# A nanobody against an Azospirillum SRPBCC family protein

The binder covers a patch of an Azospirillum SRPBCC family protein where a helical face meets several loops and the adjoining strands. Nonpolar side chains and glycines make up much of this surface, alongside a few lysines and glutamates. All structures and binding effects described here are computed, and however plausible, none has been measured.

Target sequence: MKAMLGVSALGALMVAATAPAMALEVREQATIKAPIEQVWKQIAPFCAIADWHPAVEGCTLRKTGGMQERDLALKGGGAIQERLVSVSAGKHRLRYTLLNGPLPVKNYSSTIRLGAVDARTTRVTWSSSFEASGASDAEARKTIAGIYTSGFEGLRKRLDSAQ

Starting nanobody: QVKLQESGGGLVQPGGSLRLSCASSVPVSRFLIMGWYRQAPGKQRELVAGINLFLSKTYADSVKGRFTISRDDAKNTVFLQMNSLTTEDTAVYYCNAKRLSGIREYDYWGQGTQVTVSS

The two are predicted to dock like this:
């Protein structure tokens, strides 16, 4: 007769599983009345955004550990730091990430891609993936979408043929 | 058409607080800069606070630490929280928004709301 007194107190440590922060996506699209190579020439240089985005006052290039970065000076104050991920002239695609800035996001990555509609008209798609930070999901999405749509107005102002 | 409507002005004692609101008929995320200006009698209109497209904020030196600008994109509204008010803050407060549309930059103004700080 083997008697074993073993009271195993299985205290279930209920670790509250925090749901992973859901990635948000923003995708905005516009047409520019200019040939794709003319639009690409204006977008591809990493500091060219200061020439077309109406909310960007200036831009300075720098390198950190062999990676191309840009410092944006903003109209109305503040700065944004971003890192180039890749540029493909063959695909007309620019990709970058946010390093620092006043935006209500984290883990932000973004793509600008061009497509020819016809020989004189280009479709610009500006898209991103991120998490909201310091704002609701809806507020973060609208902030980013507003940046993109304002940028499209600046591109049109600079590149559209007079109609 | 863009319309800006201020509210929240009034009479308040020194040391008191007010919250101004500026409601926009279009999404506030479309403006390059929104802000608050004020004009006291006999003085030029001056910038009080601004918030840009990237949510970076700017304040006049005279209001730093006492006033807070914020933007609520879901409500299409910009707010000015005004604390520790003094008689020097008495003015008409105007909402302003700057936008690019087509080839033009546009400057939109509200009608103004009176703030009076008096014992």
């Amino acid at each position: 007769m083997k008697a074993m007194l073993g009271v195993s107190a299985l205290g279930a440590l209920m670790v509250a599983a925090t749901a992973p922060a859901m990635a948000l996506e923003v995708r905005e699209q516009a047409t520019i009345k200019a040939p794709i190579e003319q639009v690409w020439k204006q977008i591809a240089p990493f500091c060219a955004i200061a020439d077309w985005h109406p909310a960007v006052e200036g831009c300075t290039l720098r390198k950190t550990g062999g990676m191309q970065e840009r410092d944006l000076a903003l109209k109305g104050g503040g700065a944004i730091q971003e890192r180039l991920v890749s540029v493909s002239a063959g695909k007309h695609r620019l990709r970058y990430t946010l390093l620092n800035g006043p935006l209500p996001v984290k883990n932000y990555s973004s793509t600008i891609r061009l497509g020819a509609v016809d020989a004189r008209t280009t479709r610009v798609t500006w898209s991103s993936s991120f998490e909201a930070s310091g704002a609701s999901d809806a507020e973060a999405r609208k902030t980013i979408a507003g940046i993109y749509t304002s940028g499209f107005e600046g591109l049109r102002k600079r590149l559209d043929s007079a109609q | 058409q863009v319309k800006l409507q201020e509210s929240g002005g009034g009479l308040v004692q020194p040391g008191g607080s007010l919250r101004l609101s500026c409601a926009s008929s279009v999404p506030v995320s479309r403006f390059l800069i929104m802000g608050w200006y004020r004009q006291a009698p006999g003085k030029q209109r001056e910038l009080v606070a601004g918030i840009n497209l990237f949510l970076s904020k700017t304040y006049a030196d005279s209001v730093k630490g006492r006033f807070t600008i914020s933007r609520d994109d879901a409500k299409n509204t910009v707010f000015l929280q005004m604390n520790s008010l003094t008689t020097e803050d008495t003015a008409v407060y105007y909402c302003n928004a700057k936008r690019l549309s087509g080839i033009r930059e546009y400057d939109y103004w509200g009608q103004g709301t009176q703030v009076t700080v008096s014992s």

Numbering runs sequentially along each chain rather than following an antibody scheme. The binder's CDR2 lies between the target's K75–G78 turn, its P102–P104 loop and the helix around I147, while CDR3 reaches E153 and K157 farther along that helix. Mutations always refer to the binder, and each design is compared with the template, the best sequence up to that point.

## CDR2 and the flanking loops

The first design combines F54E, L55K and I103Y. In the template, F54 nestles among target A55, L74, I80, L103 and I147, binder L55 rests on target P104 and T143, and I103 lies against target K157. Predicted affinity after these mutations is sharply reduced, and no reliable bound arrangement emerges. Placing two charges on a largely nonpolar surface is a likely cause, since they would shed water with little in return, but the three effects cannot be separated.

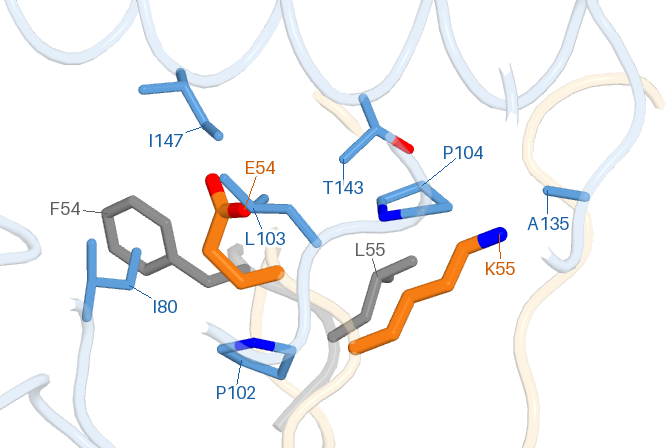
F54E and L55K, laid onto the earlier pose near target I80, L103, P104 and I147, with old side chains gray, new ones orange and target residues blue. Dashes in these pictures mark polar contacts in a single prediction; only those that persist from model to model count as bonds in the text.

Next come L53A, S56P and G102K. Binder L53 contacts target A55, G146 and I147. S56 hydrogen-bonds to the backbone of target G77 and G78 and touches P102, while the binder's G102 backbone bonds to target E153. The takeaway is that predicted binding deteriorates badly, leaving the binder's placement uncertain. Any of the three could contribute: alanine removes packing, proline removes hydrogen-bond donors, and lysine may not tolerate the glycine's backbone shape.

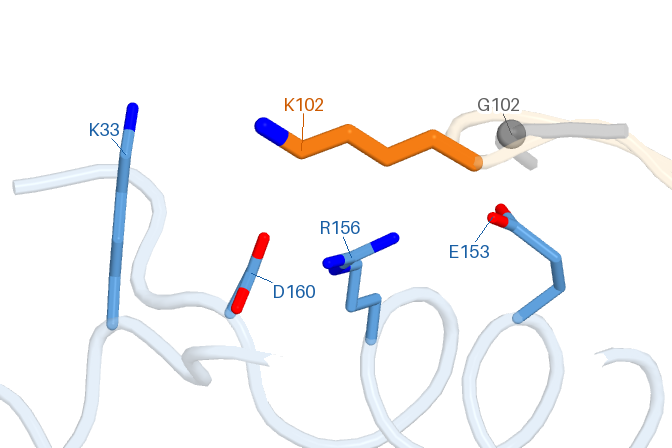
G102K beside target E153, R156 and D160.

L53F, I103A and E105D alter the leucine on target A55, G146 and I147, the isoleucine on target K157, and a glutamate paired with target K75. I'd call this set a heavy loser for predicted binding. F53 keeps target A55 and I147 but loses G146, A103 only grazes K157, and D105 pairs with K157 instead of K75. Binder L55 and S56 also lose their packing on the target, which suggests that CDR2 is displaced, perhaps by the larger ring.

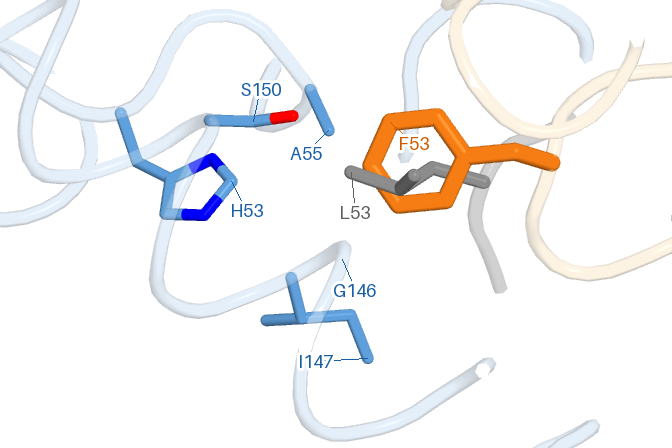
L53F among target H53, A55, G146, I147 and S150.

Another design carries R30L, N52L and S101V. Binder R30 and S101 only brush target S150 and E153, respectively, whereas N52 hydrogen-bonds to the backbone of target K75 and G77. Modelled binding is far worse than the template's, and the complex cannot be placed with confidence. Leucine cannot make asparagine's side-chain hydrogen bonds, so N52L is a reasonable suspect, though it is not tested alone.

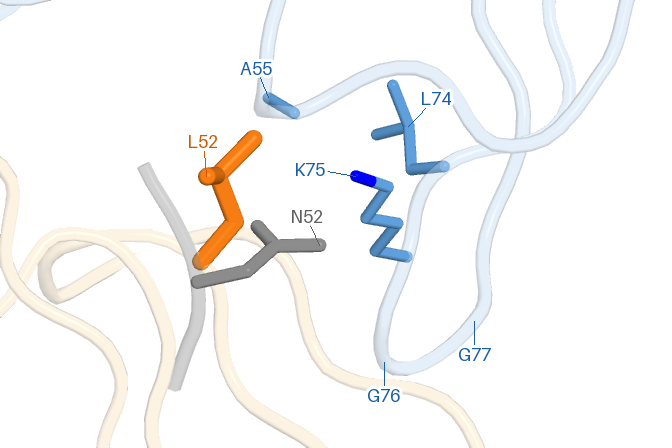
N52L beside the target's L74–G77 segment.

## Contacts along the helix

S29A, T58N and L100F change a serine resting on target K142, a threonine bonded to the backbone of target G76, and a leucine spanning target P54, E153 and K157. With these mutations, the binder is predicted to bind much less tightly. A29 and N58 make only glancing contacts, F100 retains just P54, and binder I103 comes away from K157. The rigid ring may fit poorly against the helix, although the other losses could also matter.

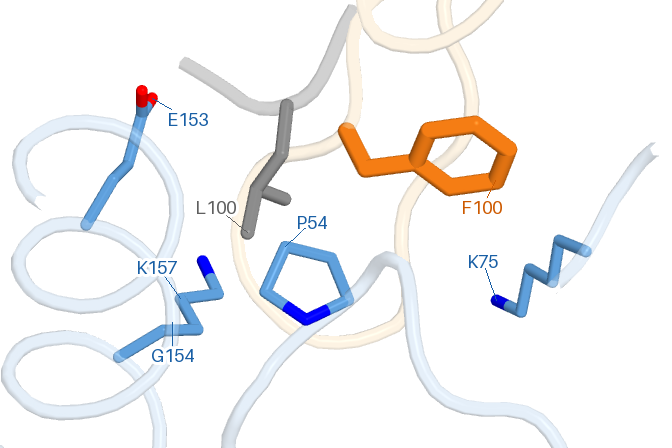
L100F near target P54, E153, G154 and K157.

S101R alone replaces a serine that scarcely reaches target E153. Predicted affinity is reduced. The arginine remains just as marginal and forms no salt bridge despite the nearby acid. The contacts do not explain the drop.

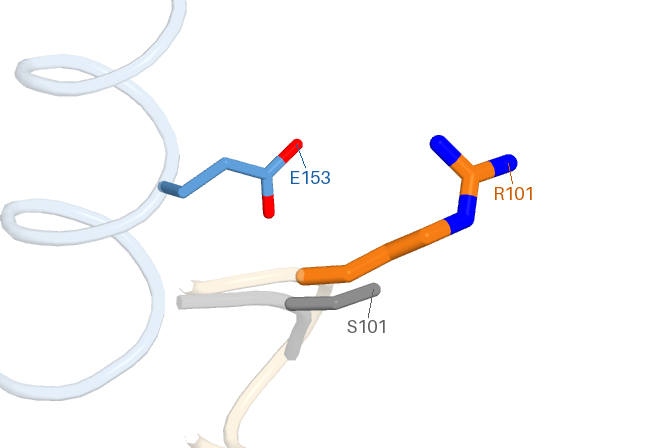
S101R near target E153.

L53Y changes only the leucine seated on target A55, G146 and I147. Here the takeaway is that computed binding deteriorates severely, with no dependable docked structure. The space against the helix is probably too tight for an aromatic ring, which also fits the design containing L53F. The design containing L53A is consistent with a need to keep that space filled.

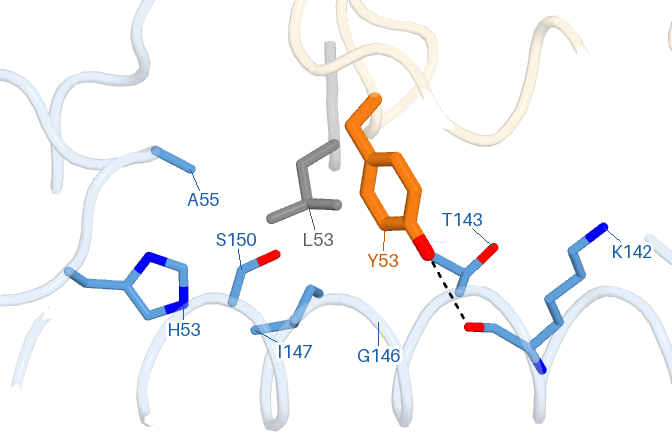
L53Y amid target H53, A55, G146, I147 and S150.

## The glycine-rich turn

S56Y replaces the serine that bonds to the backbone of target G77 and G78 and touches P102. I'd call it a winner for predicted binding, and it enters the template. The tyrosine gives up the hydrogen bonds but lies against all three residues, while binder L32 gains contact with target K75. Glycines leave their backbone exposed, and a flat ring can plausibly cover that surface and the neighboring proline better than serine can.

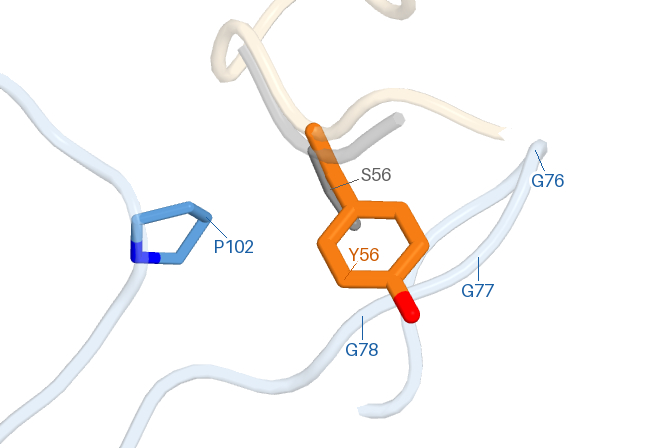
S56Y beside target G76, G77, G78 and P102.

## CDR3 and CDR1 at the rim

I103G removes the side chain lying against target K157. Predicted binding is better than the template's, so this mutation is kept too. G103 has only faint contact with target E153 and K157, but binder E105 gains a salt bridge to K157. Extra room or backbone freedom may let the charges meet. Such a bridge is evidently no guarantee, since the design with I103A and E105D also has one.

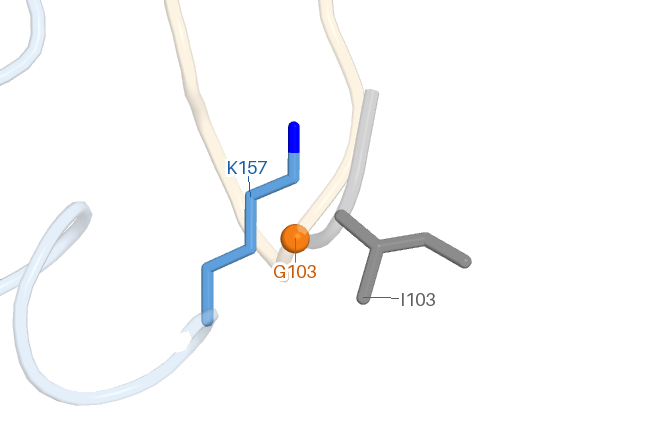
I103G next to target K157.

S101R returns, now alongside S56Y and I103G, with the serine still at the fringe of target E153. The binder is predicted to bind about as tightly as the template, which stays unchanged. R101 again barely reaches E153, and binder I33 loses its contact with target K75. The earlier penalty seems to depend on context, though the contacts do not show how.

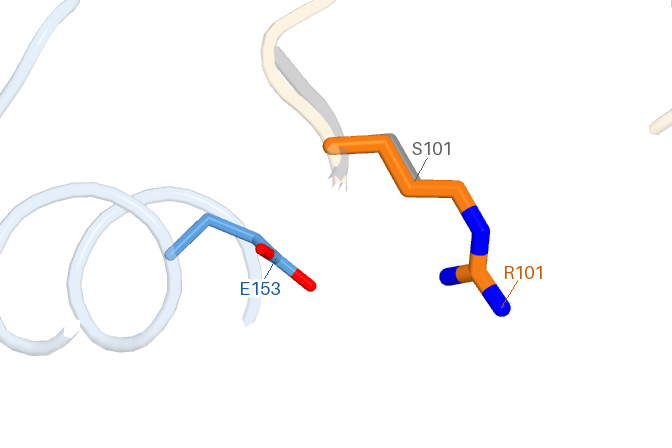
S101R and target E153.

L32I changes a CDR1 leucine that now rests on target P54. Predicted affinity is essentially unchanged, and the mutation is not adopted. Isoleucine touches both P54 and A55 of the target, but exchanging nonpolar side chains of equal size apparently offers little by itself.

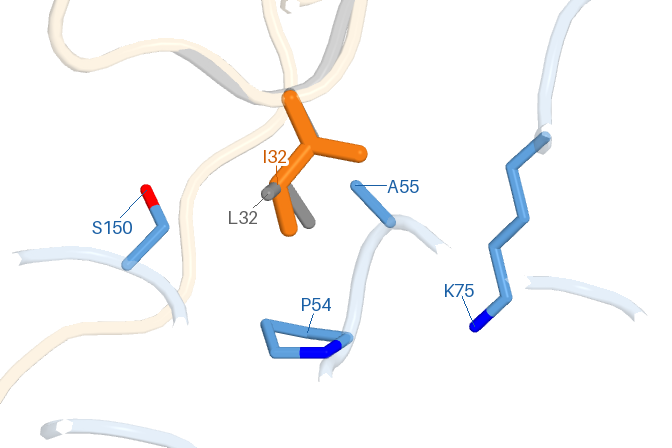
L32I near target P54, A55, K75 and S150.

R30S, L32I and S101R are then made together, at positions that respectively skim target S150, rest on P54 and skim E153. The takeaway is that predicted binding improves, and all three join the template. I32 again adds target A55, while S30 and R101 remain peripheral, so the contacts offer little explanation. L32I and S101R are each neutral on the same template, pointing to either R30S or a combined effect. R30S is never tested alone.

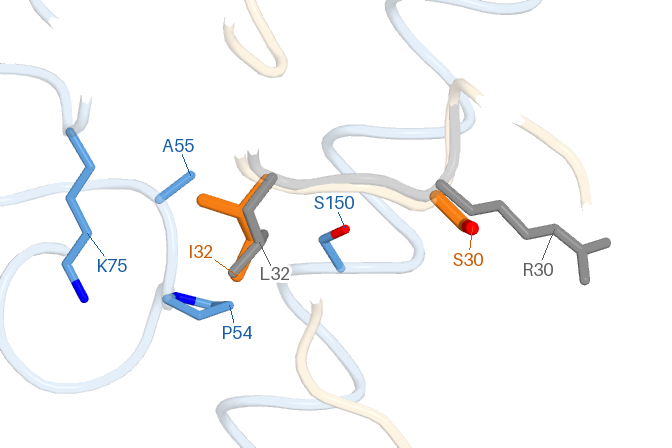
L32I and R30S near target P54, A55, K75 and S150.

## CDR2 across the turn and the nonpolar patch

Y56L replaces the ring covering target G77, G78 and P102. I'd call it a loser for predicted binding, and tyrosine stays. Leucine touches the same three residues, so simply reaching them is not enough. A branched side chain probably matches this shallow surface less well than a broad, flat one.

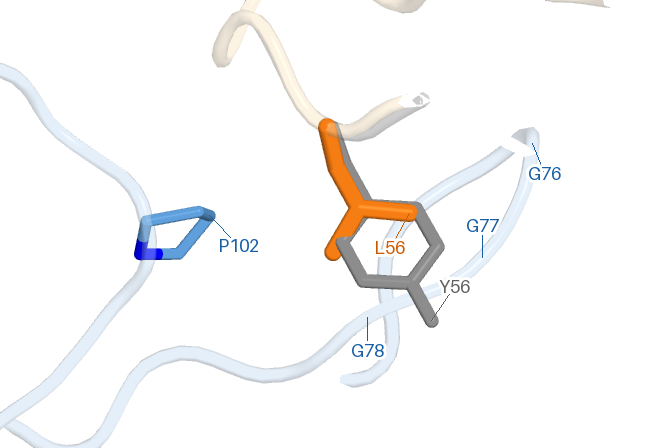
Y56L against target G77, G78 and P102.

T58N changes a threonine that by now only brushes target G76. Modelled binding is on par with the template's, and threonine is retained. Asparagine makes the same slight contact, suggesting that this position contributes little here.

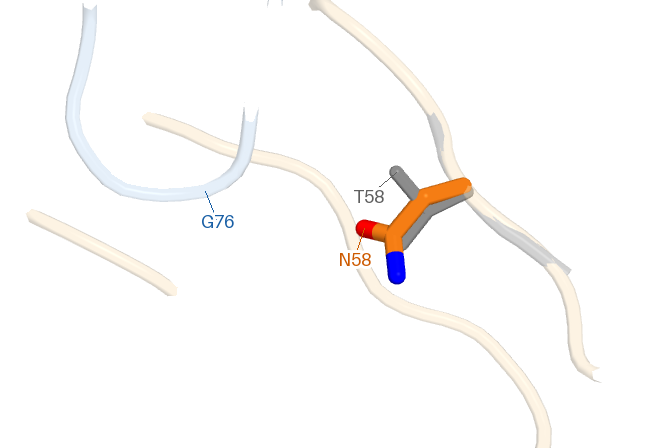
T58N near target G76.

F54V, L55T and L100H alter the phenylalanine among target A55, L74, I80, L103 and I147, the leucine on P104 and T143, and the leucine spanning P54, E153 and K157. With this combination, the binder is expected to bind far less tightly, and it is dropped. V54 loses target A55 and I80, T55 merely skims P102 and T143, and H100 keeps only P54. Binder L53 regains target G146, but smaller or more polar side chains probably sacrifice too much packing overall. No single mutation can be assigned the loss.

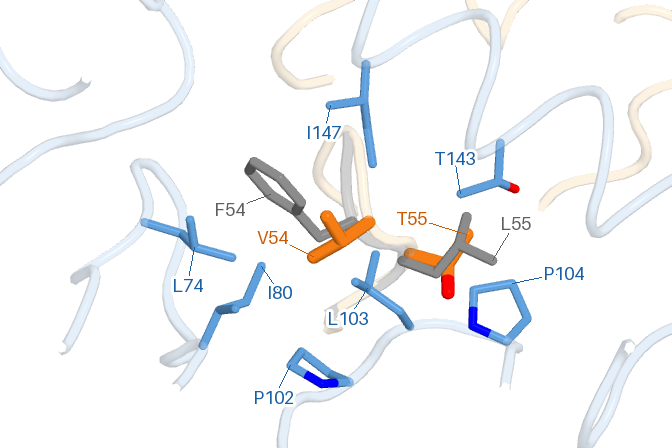
F54V and L55T near target L74, I80, L103, P104, T143 and I147.

## The interface as a whole

The best design carries R30S, L32I, S56Y, S101R and I103G. It is predicted to bind far better than the starting nanobody, and its interface is modelled with confidence.

Final sequence: QVKLQESGGGLVQPGGSLRLSCASSVPVSSFIIMGWYRQAPGKQRELVAGINLFLYKTYADSVKGRFTISRDDAKNTVFLQMNSLTTEDTAVYYCNAKRLRGGREYDYWGQGTQVTVSS

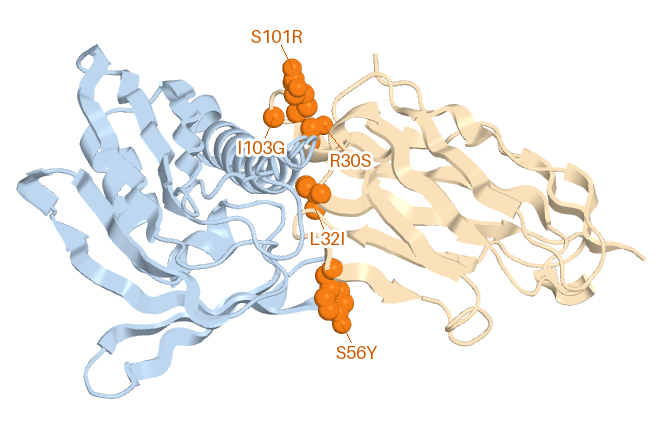
The final complex, with the target pale blue, the binder pale orange and side chains that differ from the start as orange spheres.

The predictions favor a closely fitted, nonpolar CDR2: leucine at binder position 53 against target A55 and I147, phenylalanine at 54 reaching L74, I80 and L103, and leucine at 55 on P104 and T143. They favor tyrosine at 56 over the target's glycine turn and P102, with binder N52 keeping its bonds to that turn's backbone. In CDR3, they favor L100 spanning target P54, E153 and K157, G102 bonded to E153, and glycine at 103, with E105 paired to K157. The evidence is most direct for binder positions 53, 56 and 103, while the other preferences rest on contacts and combined mutations.

Binder positions 32 and 58 tolerate the conservative changes tried, and arginine at 101 depends on its background. The changes the predictions advise against are an aromatic ring at 53 and, less directly, charged or smaller side chains at 54 and 55, rings at 100, and the loss of hydrogen bonding at 52.